# Antibody contacts on a helix-turn-helix surface

A surface that mixes charged side chains, exposed backbone and nonpolar groups poses a chemical problem: a binder must cover it closely while replacing the hydrogen bonds that its polar atoms made with water. Here the surface belonged to helix-turn-helix domain protein 2 from Achromobacter, and the binder was an antibody Fv. All structures and binding effects were computed rather than measured, and may be mistaken.

Target: MPPETKKRLELFAGRLRAARKGRGWTQARLATVASLGISTVRAIEHGEPSTSIGSYLAVLWALDLDSGIDQLVPADLAAASIGSTPIDTNF

Starting design: VH: EVQLVESGGGLVQPGGSLRLSCAASGFTILDYIMHWVRQAPGKGLEWVASINPKYSAISYADSVKGRFTISADTSKNTAYLQMNSLRAEDTAVYYCARQQNYELPNGTTVNAFLYWGQGTLVTVSS VL: DIQMTQSPSSLSASVGDRVTITCRASQSVFNFVAWYQQKPGKAPKLLIYSASFLESGVPSRFSGSRSGTDFTLTISSLQPEDFATYYCQQTFRRYTFGQGTKVEIK

Here is the predicted structure of the unmutated complex.
Amino acid sequence: MPPETKKRLELFAGRLRAARKGRGWTQARLATVASLGISTVRAIEHGEPSTSIGSYLAVLWALDLDSGIDQLVPADLAAASIGSTPIDTNF
Amino acid sequence: EVQLVESGGGLVQPGGSLRLSCAASGFTILDYIMHWVRQAPGKGLEWVASINPKYSAISYADSVKGRFTISADTSKNTAYLQMNSLRAEDTAVYYCARQQNYELPNGTTVNAFLYWGQGTLVTVSS
Amino acid sequence: DIQMTQSPSSLSASVGDRVTITCRASQSVFNFVAWYQQKPGKAPKLLIYSASFLESGVPSRFSGSRSGTDFTLTISSLQPEDFATYYCQQTFRRYTFGQGTKVEIK
């Protein structure tokens, strides 16, 4: 796993932990809401890379923070890639 | 003993401003989520705003967003509600409340408002 | 954004009656519901937290239950001191109260 990716994930996990704590939720409450095991919530809050993206999204949803994923891969980029050929006209 | 004492209520004209204070004793507000809840005369309870001072986490009801600002001064153990652009519908008794944030042995969380002040009246009238 | 629809808005009952008050959440709030009692001129008093757990010092005649998005406060045998207004509150996302139920003497 690239070192920069691991560092970004650890910082992201720290922000998830802060968001949970800011709401006054325990890890057990977050696990219940997200339909995850408590060990999975702990792994997510430590930035464990082997934990599925679905589990991270479930945590984000539980914290009311999942809508931001819609901007992670811009919709105009996805629309442009629907065609099999790049739009670049300089080829 | 836990006590919450609100102050700063009074009569103000529409468009005016007031700052409410909630002085806490018997605990450190840094460790708890503090809330403002209002009750218009003869009406029900309406949650207004919350702050978790430790994490600078703040939330507002839609009815007050942009007009009210919740804050905390942990050195004075006091929470505040700055109310600007006041309207007649903001007329209410304003309570501060402390959220309980602990987990029972069976994993059940307690996040209800156990401690309340006695309220301060805000009247917005010409 | 989550609405708590409380019913009835008022009821009349006699001492000794079983009283049932309901709240319906507009979406799932899990068990993150509290119930409060309020008497005129007083701050609300916590009765029930997490849908069904009795706060310390609250009489055992009070109970709470959940069925999906429907939440119920029950007073098994109404006492003179129970004539008050009752509020439900969800605490899952923000802190929305129901509109209240006034319990009056018949």
């Amino acid at each position: 796993m690239p070192p920069e990716t691991k560092k970004r994930l650890e910082l992201f996990a720290g922000r998830l932990r802060a968001a949970r704590k800011g709401r006054g939720w325990t890890q057990a409450r977050l696990a219940t809401v997200a339909s995850l095991g408590i060990s999975t919530v702990r792994a997510i809050e430590h930035g464990e890379p082997s934990t599925s993206i679905g589990s991270y999204l479930a945590v984000l949803w539980a914290l009311d923070l999942d809508s931001g994923i819609d901007q992670l891969v811009p919709a105009d980029l996805a629309a442009a890639s629907i065609g099999s050929t790049p739009i670049d006209t300089n080829f | 003993e836990v006590q919450l004492v609100e102050s700063g209520g009074g009569l103000v004209q529409p468009g005016g401003s007031l700052r409410l204070s909630c002085a806490a004793s018997g605990f450190t507000i840094l460790d708890y989520i503090m809330h403002w809840v209002r009750q218009a005369p003869g009406k029900g309870l309406e949650w207004v705003a919350s702050i978790n001072p430790k994490y600078s986490a703040i939330s507002y009801a839609d009815s007050v967003k942009g007009r009210f600002t919740i804050s905390a001064d942990t050195s004075k153990n006091t929470a505040y509600l700055q109310m600007n652009s006041l309207r007649a519908e903001d007329t209410a008794v304003y309570y501060c409340a402390r959220q309980q944030n602990y987990e029972l042995p069976n994993g059940t969380t307690v996040n209800a408002f156990l401690y309340w002040g006695q309220g301060t009246l805000v009247t917005v009238s010409s | 954004d989550i609405q708590m629809t409380q019913s009835p808005s008022s009821l009349s009952a006699s001492v000794g009656d079983r009283v049932t008050i309901t709240c319906r959440a507009s979406q799932s709030v899990f068990n993150f519901v509290a119930w409060y009692q309020q008497k005129p001129g007083k701050a609300p008093k916590l009765l029930i937290y997490s849908a069904s757990f009795l706060e310390s010092g609250v009489p055992s005649r009070f109970s709470g239950s959940r069925s999906g998005t429907d939440f119920t406060l029950t007073i098994s045998s109404l006492q003179p001191e129970d004539f008050a207004t009752y509020y439900c509150q969800q605490t899952f996302r923000r802190y929305t109260f129901g509109q209240g139920t006034k319990v009056e003497i018949k």

Numbering ran sequentially along each chain. Binder residues are marked heavy or light. Each variant was made from, and compared with, the best design so far, called the incumbent.

## CDR-H3 and CDR-L1 around target Arg29

The predicted effect of heavy Thr108 to Val, Thr109 to Ser and Asn111 to Asp was stronger binding. Heavy positions 109 and 111 had merely rested against target Arg29. Now heavy Ser109 hydrogen-bonded to target Thr26, while heavy Asp111 formed a salt bridge with the arginine, which also bonded to the light Thr91 backbone. Heavy position 108 had no stable contact before or after. Charge pairing plausibly helped, though no substitution was isolated. All three were carried forward.

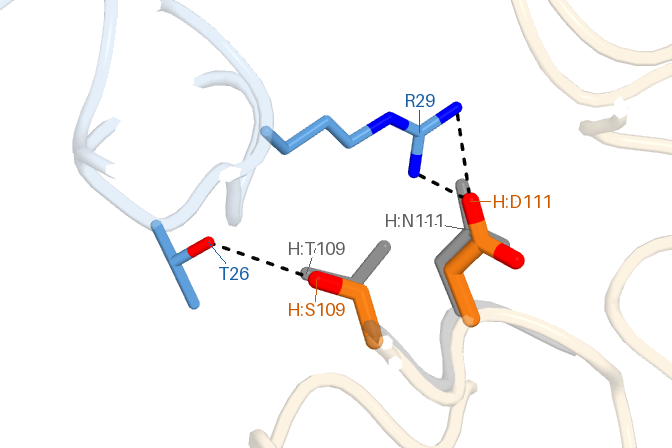
Heavy Thr109 to Ser and Asn111 to Asp near target Thr26 and Arg29, with old side chains gray, new ones orange and target residues blue. Throughout, dashed lines are the polar contacts of just the one model drawn; a bond that most other predictions lack is treated as absent in the text.

Relative to the incumbent, light Phe32 to Ile seemed to leave predicted complex formation unaffected. The smaller side chain still met target Arg29 but no longer reached Val33. The light Thr91 bond disappeared, and the light Phe92 backbone bonded to target Arg23. The ring appeared dispensable, but the incumbent stayed.

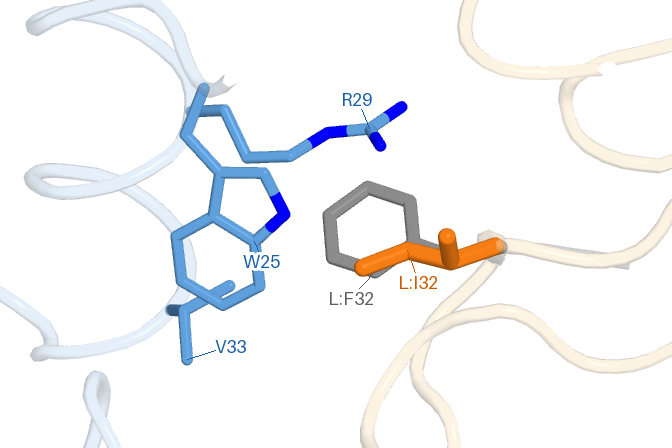
Light Phe32 to Ile, with target Trp25, Arg29 and Val33.

For heavy Asn101 to Tyr with Glu103 to Ile, the prediction was improved binding. Tyrosine lay against target Gly24 as asparagine had, while isoleucine only grazed Thr26, which glutamate had contacted. Further along the loop, the heavy Gly107 backbone bonded to target Thr26 and heavy Val108 settled against Ala28 and Arg29. Better seating of the loop may have outweighed the loss of contacts from heavy Asn52 to target Lys21 and from light Phe92 to target Trp25. This variant became the incumbent.

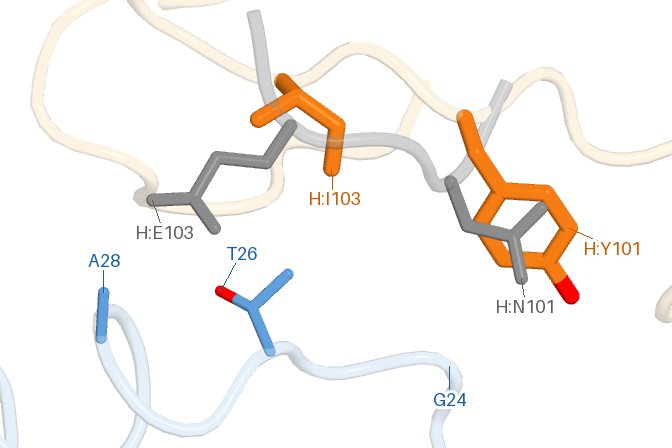
Heavy Asn101 to Tyr and Glu103 to Ile, with target Gly24, Thr26 and Ala28.

## CDR-H2, CDR-H3 and CDR-L3 along the site

With heavy Tyr55 to Ser, heavy Gly107 to Phe and light Phe92 to Ile, the binder was predicted to hold the target far less firmly. Serine lost the ring's contacts with target Lys21 and Gly22, and heavy Asn52 and Ala57 stopped packing against Gly22. Heavy Phe107 kept the backbone bond to target Thr26, and light Ile92 still touched target Val33. The visible damage was thus in CDR-H2, although any of the substitutions could have contributed.

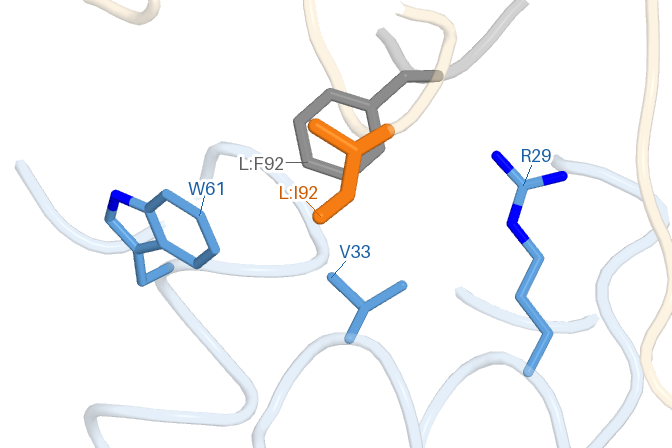
Light Phe92 to Ile, with target Arg29, Val33 and Trp61.

Heavy Tyr55 to Asp, heavy Val108 to Lys and light Thr91 to Gln gave what was predicted to be a much poorer binder. Aspartate only brushed target Ala18 and Gly22. Lysine traded valine's packing for a hydrogen bond to target Thr32, while glutamine preserved the backbone bond to Arg29. Heavy Ser109 lost contacts with target Thr26. New polar interactions, including a salt bridge from light Arg93 to target Asp66, apparently could not replace the close fit.

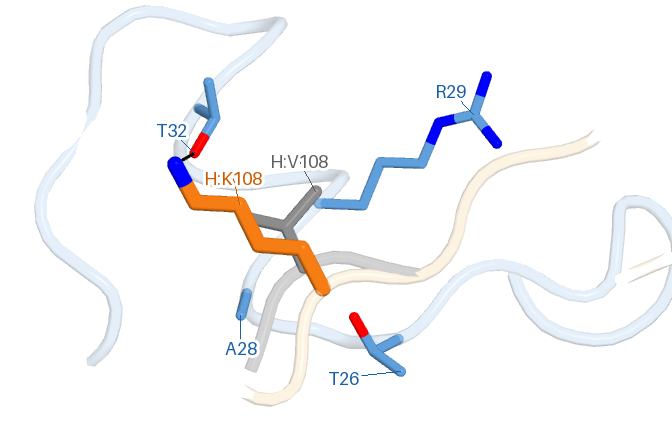
Heavy Val108 to Lys, with target Thr26, Ala28, Arg29 and Thr32.

The expected effect of light Thr91 to Tyr was binding neither stronger nor weaker. The bond to target Arg29 survived, as suits an interaction made through the binder's backbone. The ring added packing on that arginine, and heavy Ile103 moved against target Thr26, without evident benefit. Threonine was retained.

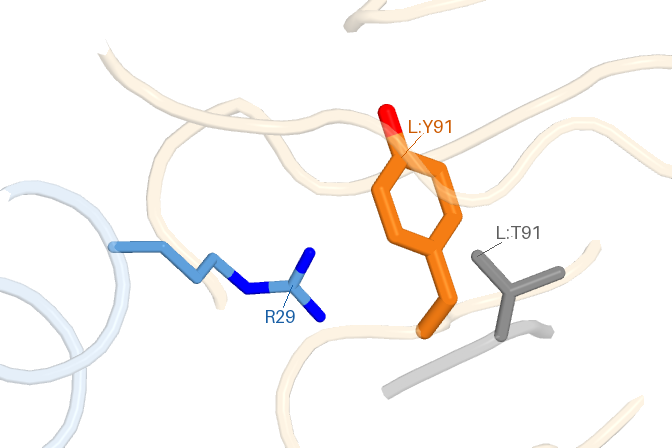
Light Thr91 to Tyr, with target Arg29.

## The CDR-H3 tip and the light-chain edge

In the model, heavy Val108 to Glu, Ser109 to Thr and Asp111 to His strongly disfavored complex formation. Glutamate found no lasting partner, and threonine only skimmed the surface where serine had hydrogen-bonded. Histidine bonded to the target Gly24 backbone, but the salt bridge to Arg29 was gone, as was the heavy Gly107 bond. The loop had probably lost several mutually supporting anchors.

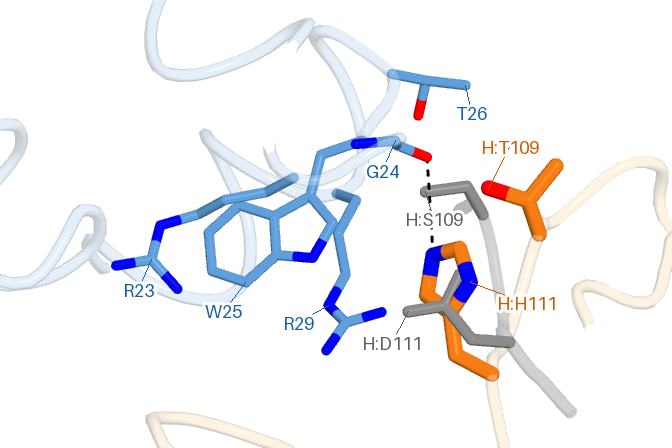
Heavy Ser109 to Thr and Asp111 to His, with target Arg23, Gly24, Trp25, Thr26 and Arg29.

For heavy Val108 to Gln with light Phe30 to Leu, the prediction was greatly weakened binding. Glutamine, like lysine earlier, bonded to target Thr32 instead of covering Ala28 and Arg29. Leucine contacted target Thr32, where phenylalanine had met Val33. A long polar side chain may have been ill suited to alanine's methyl group and arginine's carbon stem, but the two effects could not be separated.

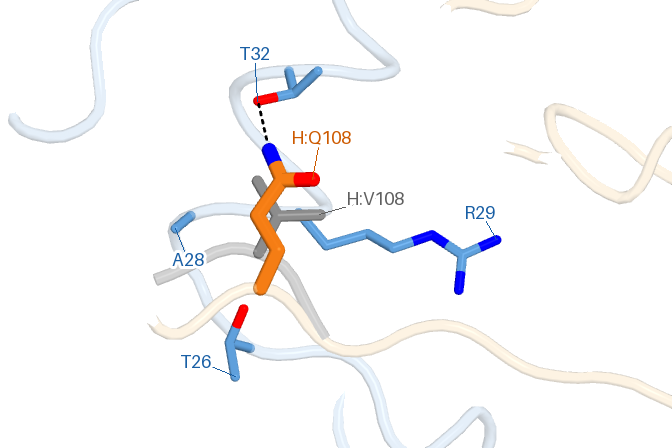
Heavy Val108 to Gln, with target Thr26, Ala28, Arg29 and Thr32.

With light Phe30 to Arg and Arg93 to Gly, the binder was expected to hold the target much less firmly. The phenylalanine had covered target Val33, and the original arginine had lain against Trp61 and Asp64 while bonding to the Trp61 backbone. No reliable pose emerged, so the new contacts were unknown. Placing charge by a nonpolar patch and removing a long anchoring side chain were both plausible costs.

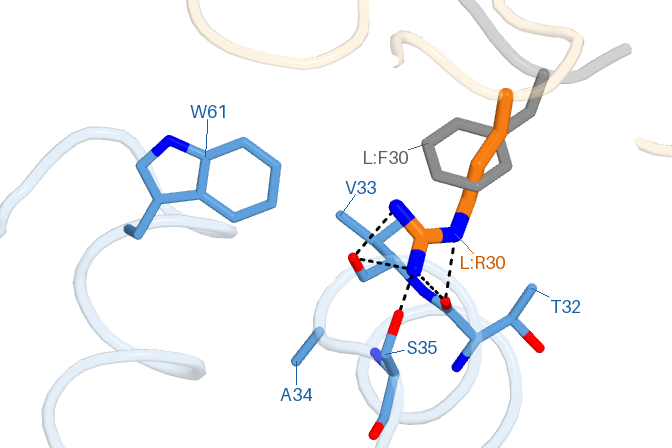
Light Phe30 to Arg, with target Thr32, Val33, Ala34, Ser35 and Trp61.

Heavy Ser109 to Asp alone was predicted to make a poorer binder. Aspartate looked well connected, hydrogen-bonding to target Thr26, touching Trp25 and forming a salt bridge with Arg29. However, heavy Gly107 lost its bond to target Thr26 and heavy Val108 left Ala28. A larger, charged group here may have unsettled its neighbors and been costly to strip of water, especially with heavy Asp111 already serving the arginine.

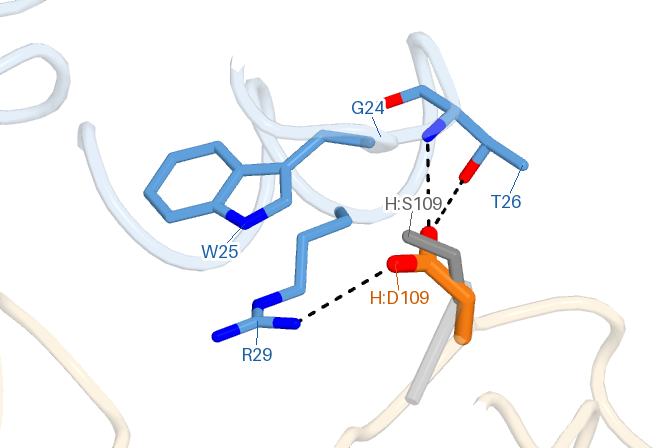
Heavy Ser109 to Asp, with target Gly24, Trp25, Thr26 and Arg29.

The predicted effect of heavy Gly107 to Ile, light Phe92 to Leu and light Arg93 to Tyr was weaker binding. Isoleucine kept the backbone bond to target Thr26, and leucine reached Trp25 as well as Val33. Tyrosine contacted target Trp25, Ala62 and Asp64 and bonded to the backbone of Trp61 and Ala62. These contacts did not explain the decline, although a positive charge near Asp64 had been removed.

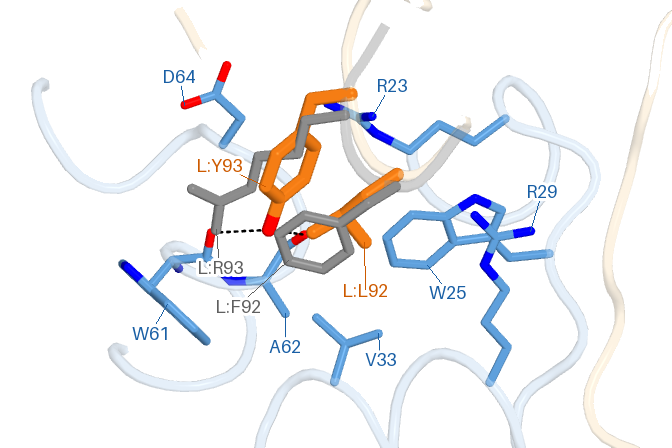
Light Arg93 to Tyr and Phe92 to Leu, with target Trp25, Val33, Trp61, Ala62 and Asp64.

Relative to the incumbent, heavy Gly107 to Ser, heavy Val110 to Asn and light Phe32 to Tyr were predicted to disfavor complex formation. Tyrosine added a hydrogen bond to target Arg29 but left Val33. Serine lost glycine's bond to target Thr26, and asparagine lost valine's faint contact with Arg29. Heavy Val108 also disengaged, and heavy Ser109 lost a backbone bond. Loosening of CDR-H3 seemingly outweighed new bonds from heavy Ser59 to target Arg23 and Asp64.

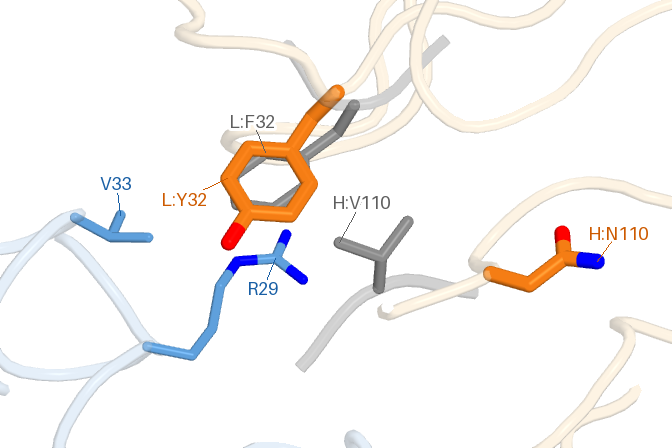
Light Phe32 to Tyr and heavy Val110 to Asn, with target Arg29 and Val33.

For heavy Tyr55 to Gln, heavy Val108 to Phe and light Phe92 to His, the prediction was sharply weakened binding. The original residues had covered target Lys21 and Gly22, Ala28 and Arg29, and Val33, respectively. The variant could not be placed with confidence, so crowding by the new phenylalanine and loss of nonpolar cover remained conjectures.

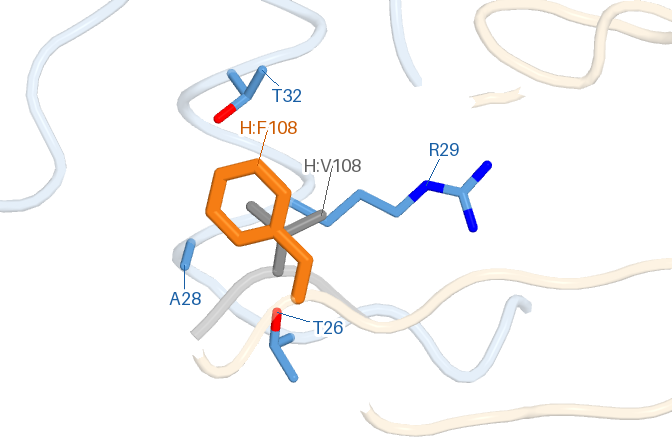
Heavy Val108 to Phe, with target Thr26, Ala28, Arg29 and Thr32.

With heavy Val108 to Ile, heavy Ser109 to Thr and light Phe30 to Tyr, the modelled binder held the target far less firmly. Each substitution added only a methyl or hydroxyl group, yet both heavy residues lost stable contact, and the heavy Gly107 bond vanished. Light Tyr30 met target Thr32 rather than Val33. The result suggested little spare room at the loop tip.

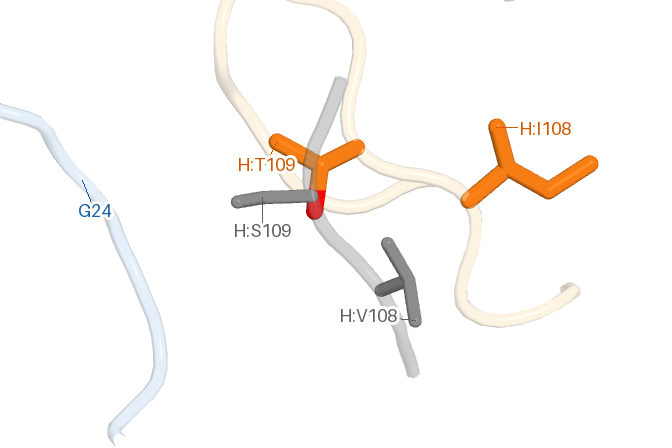
Heavy Ser109 to Thr and Val108 to Ile near target Gly24, with the old binder laid onto the new pose.

## Heavy-chain loops around target Gly22 and Gly24

Heavy Tyr101 to Ile alone was expected to make a better binder. Both side chains rested on target Gly24, so the contacts did not account for the difference. Glycine leaves its backbone exposed, and a compact aliphatic group may have fitted there more easily than a phenol. This variant became the incumbent.

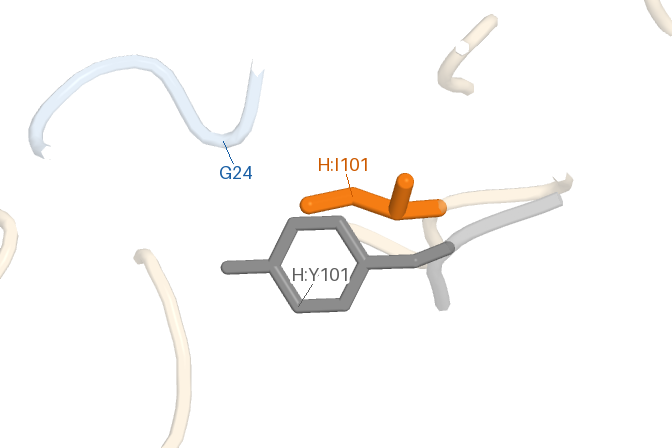
Heavy Tyr101 to Ile, with target Gly24.

The computed effect of heavy Ile33 to Leu, heavy Tyr55 to Gly and light Phe32 to Ile was essentially unchanged binding. Leucine grazed target Gly22 instead of packing on Arg23, glycine made no stable contact, and light Ile32 kept only target Arg29. However, heavy Ser56 gained packing and a hydrogen bond at target Ala18, and heavy Ser59 bonded to target Arg23. Glycine may have let CDR-H2 adjust and compensate for the missing ring. The incumbent stayed.

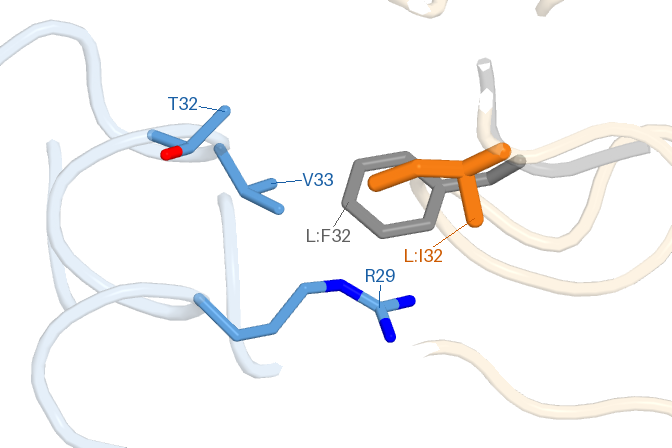
Light Phe32 to Ile, with target Arg29, Thr32 and Val33.

Heavy Asn52 to Ser, Tyr55 to His and Ser109 to Ile seemed, in the prediction, to strongly disfavor complex formation. The substitutions replaced an amide bonded to the target Gly22 backbone, the ring over Lys21 and Gly22, and the small polar residue at Thr26. No dependable pose was obtained, so the loss could not be assigned among them.

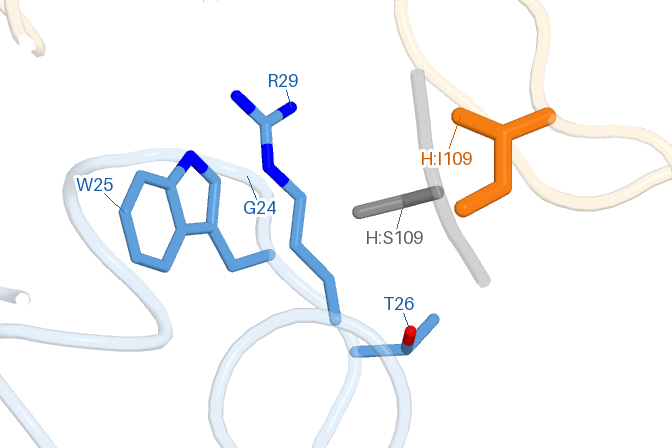
Heavy Ser109 to Ile near target Gly24, Trp25, Thr26 and Arg29, with the variant laid onto the earlier design's pose.

## The assembled interface

The best design overall carried heavy Asn101 to Ile, Glu103 to Ile, Thr108 to Val, Thr109 to Ser and Asn111 to Asp, all in CDR-H3. It was predicted to bind far better than the start, with a confidently modelled interface.

Final design: VH: EVQLVESGGGLVQPGGSLRLSCAASGFTILDYIMHWVRQAPGKGLEWVASINPKYSAISYADSVKGRFTISADTSKNTAYLQMNSLRAEDTAVYYCARQQIYILPNGVSVDAFLYWGQGTLVTVSS VL: DIQMTQSPSSLSASVGDRVTITCRASQSVFNFVAWYQQKPGKAPKLLIYSASFLESGVPSRFSGSRSGTDFTLTISSLQPEDFATYYCQQTFRRYTFGQGTKVEIK

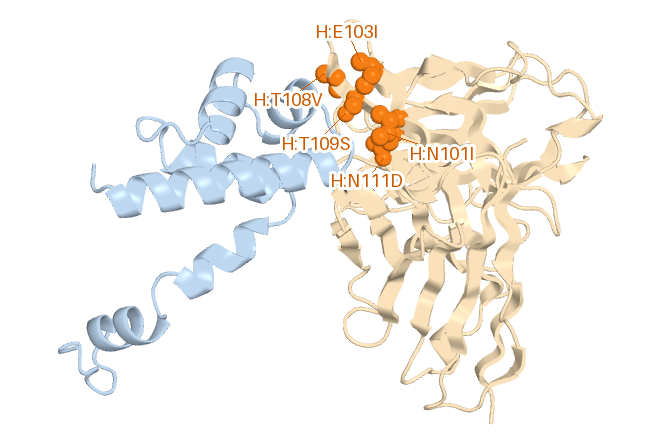
The whole final complex, with the target pale blue, the binder pale orange and side chains that differ from the start as orange spheres.

The predictions favored a compact CDR-H3 fitted to target Gly24, Thr26, Ala28 and Arg29. This meant isoleucine rather than tyrosine at heavy 101, a backbone bond from heavy Gly107, small nonpolar valine at heavy 108, small polar serine at heavy 109, and aspartate at heavy 111 to pair with the arginine. Aspartate at heavy 109 was disfavored, as was every combination that enlarged heavy 108 or 109 beyond valine and serine.

On one flank, the models favored the heavy Asn52 amide and Tyr55 ring at target Lys21 and Gly22. Variants with polar replacements for that tyrosine fared badly, although glycine was tolerated in one combination. On the other flank, they favored light Phe30 and Phe92 over target Thr32, Val33 and Trp61, with light Arg93 and Arg94 pairing with target Asp64. These flanking preferences rested on combined substitutions or modelled contacts alone. Light 32 accepted isoleucine and light 91 accepted tyrosine. Above all, the predictions argued against gaining a hydrogen bond or salt bridge at the expense of the close fit of CDR-H3.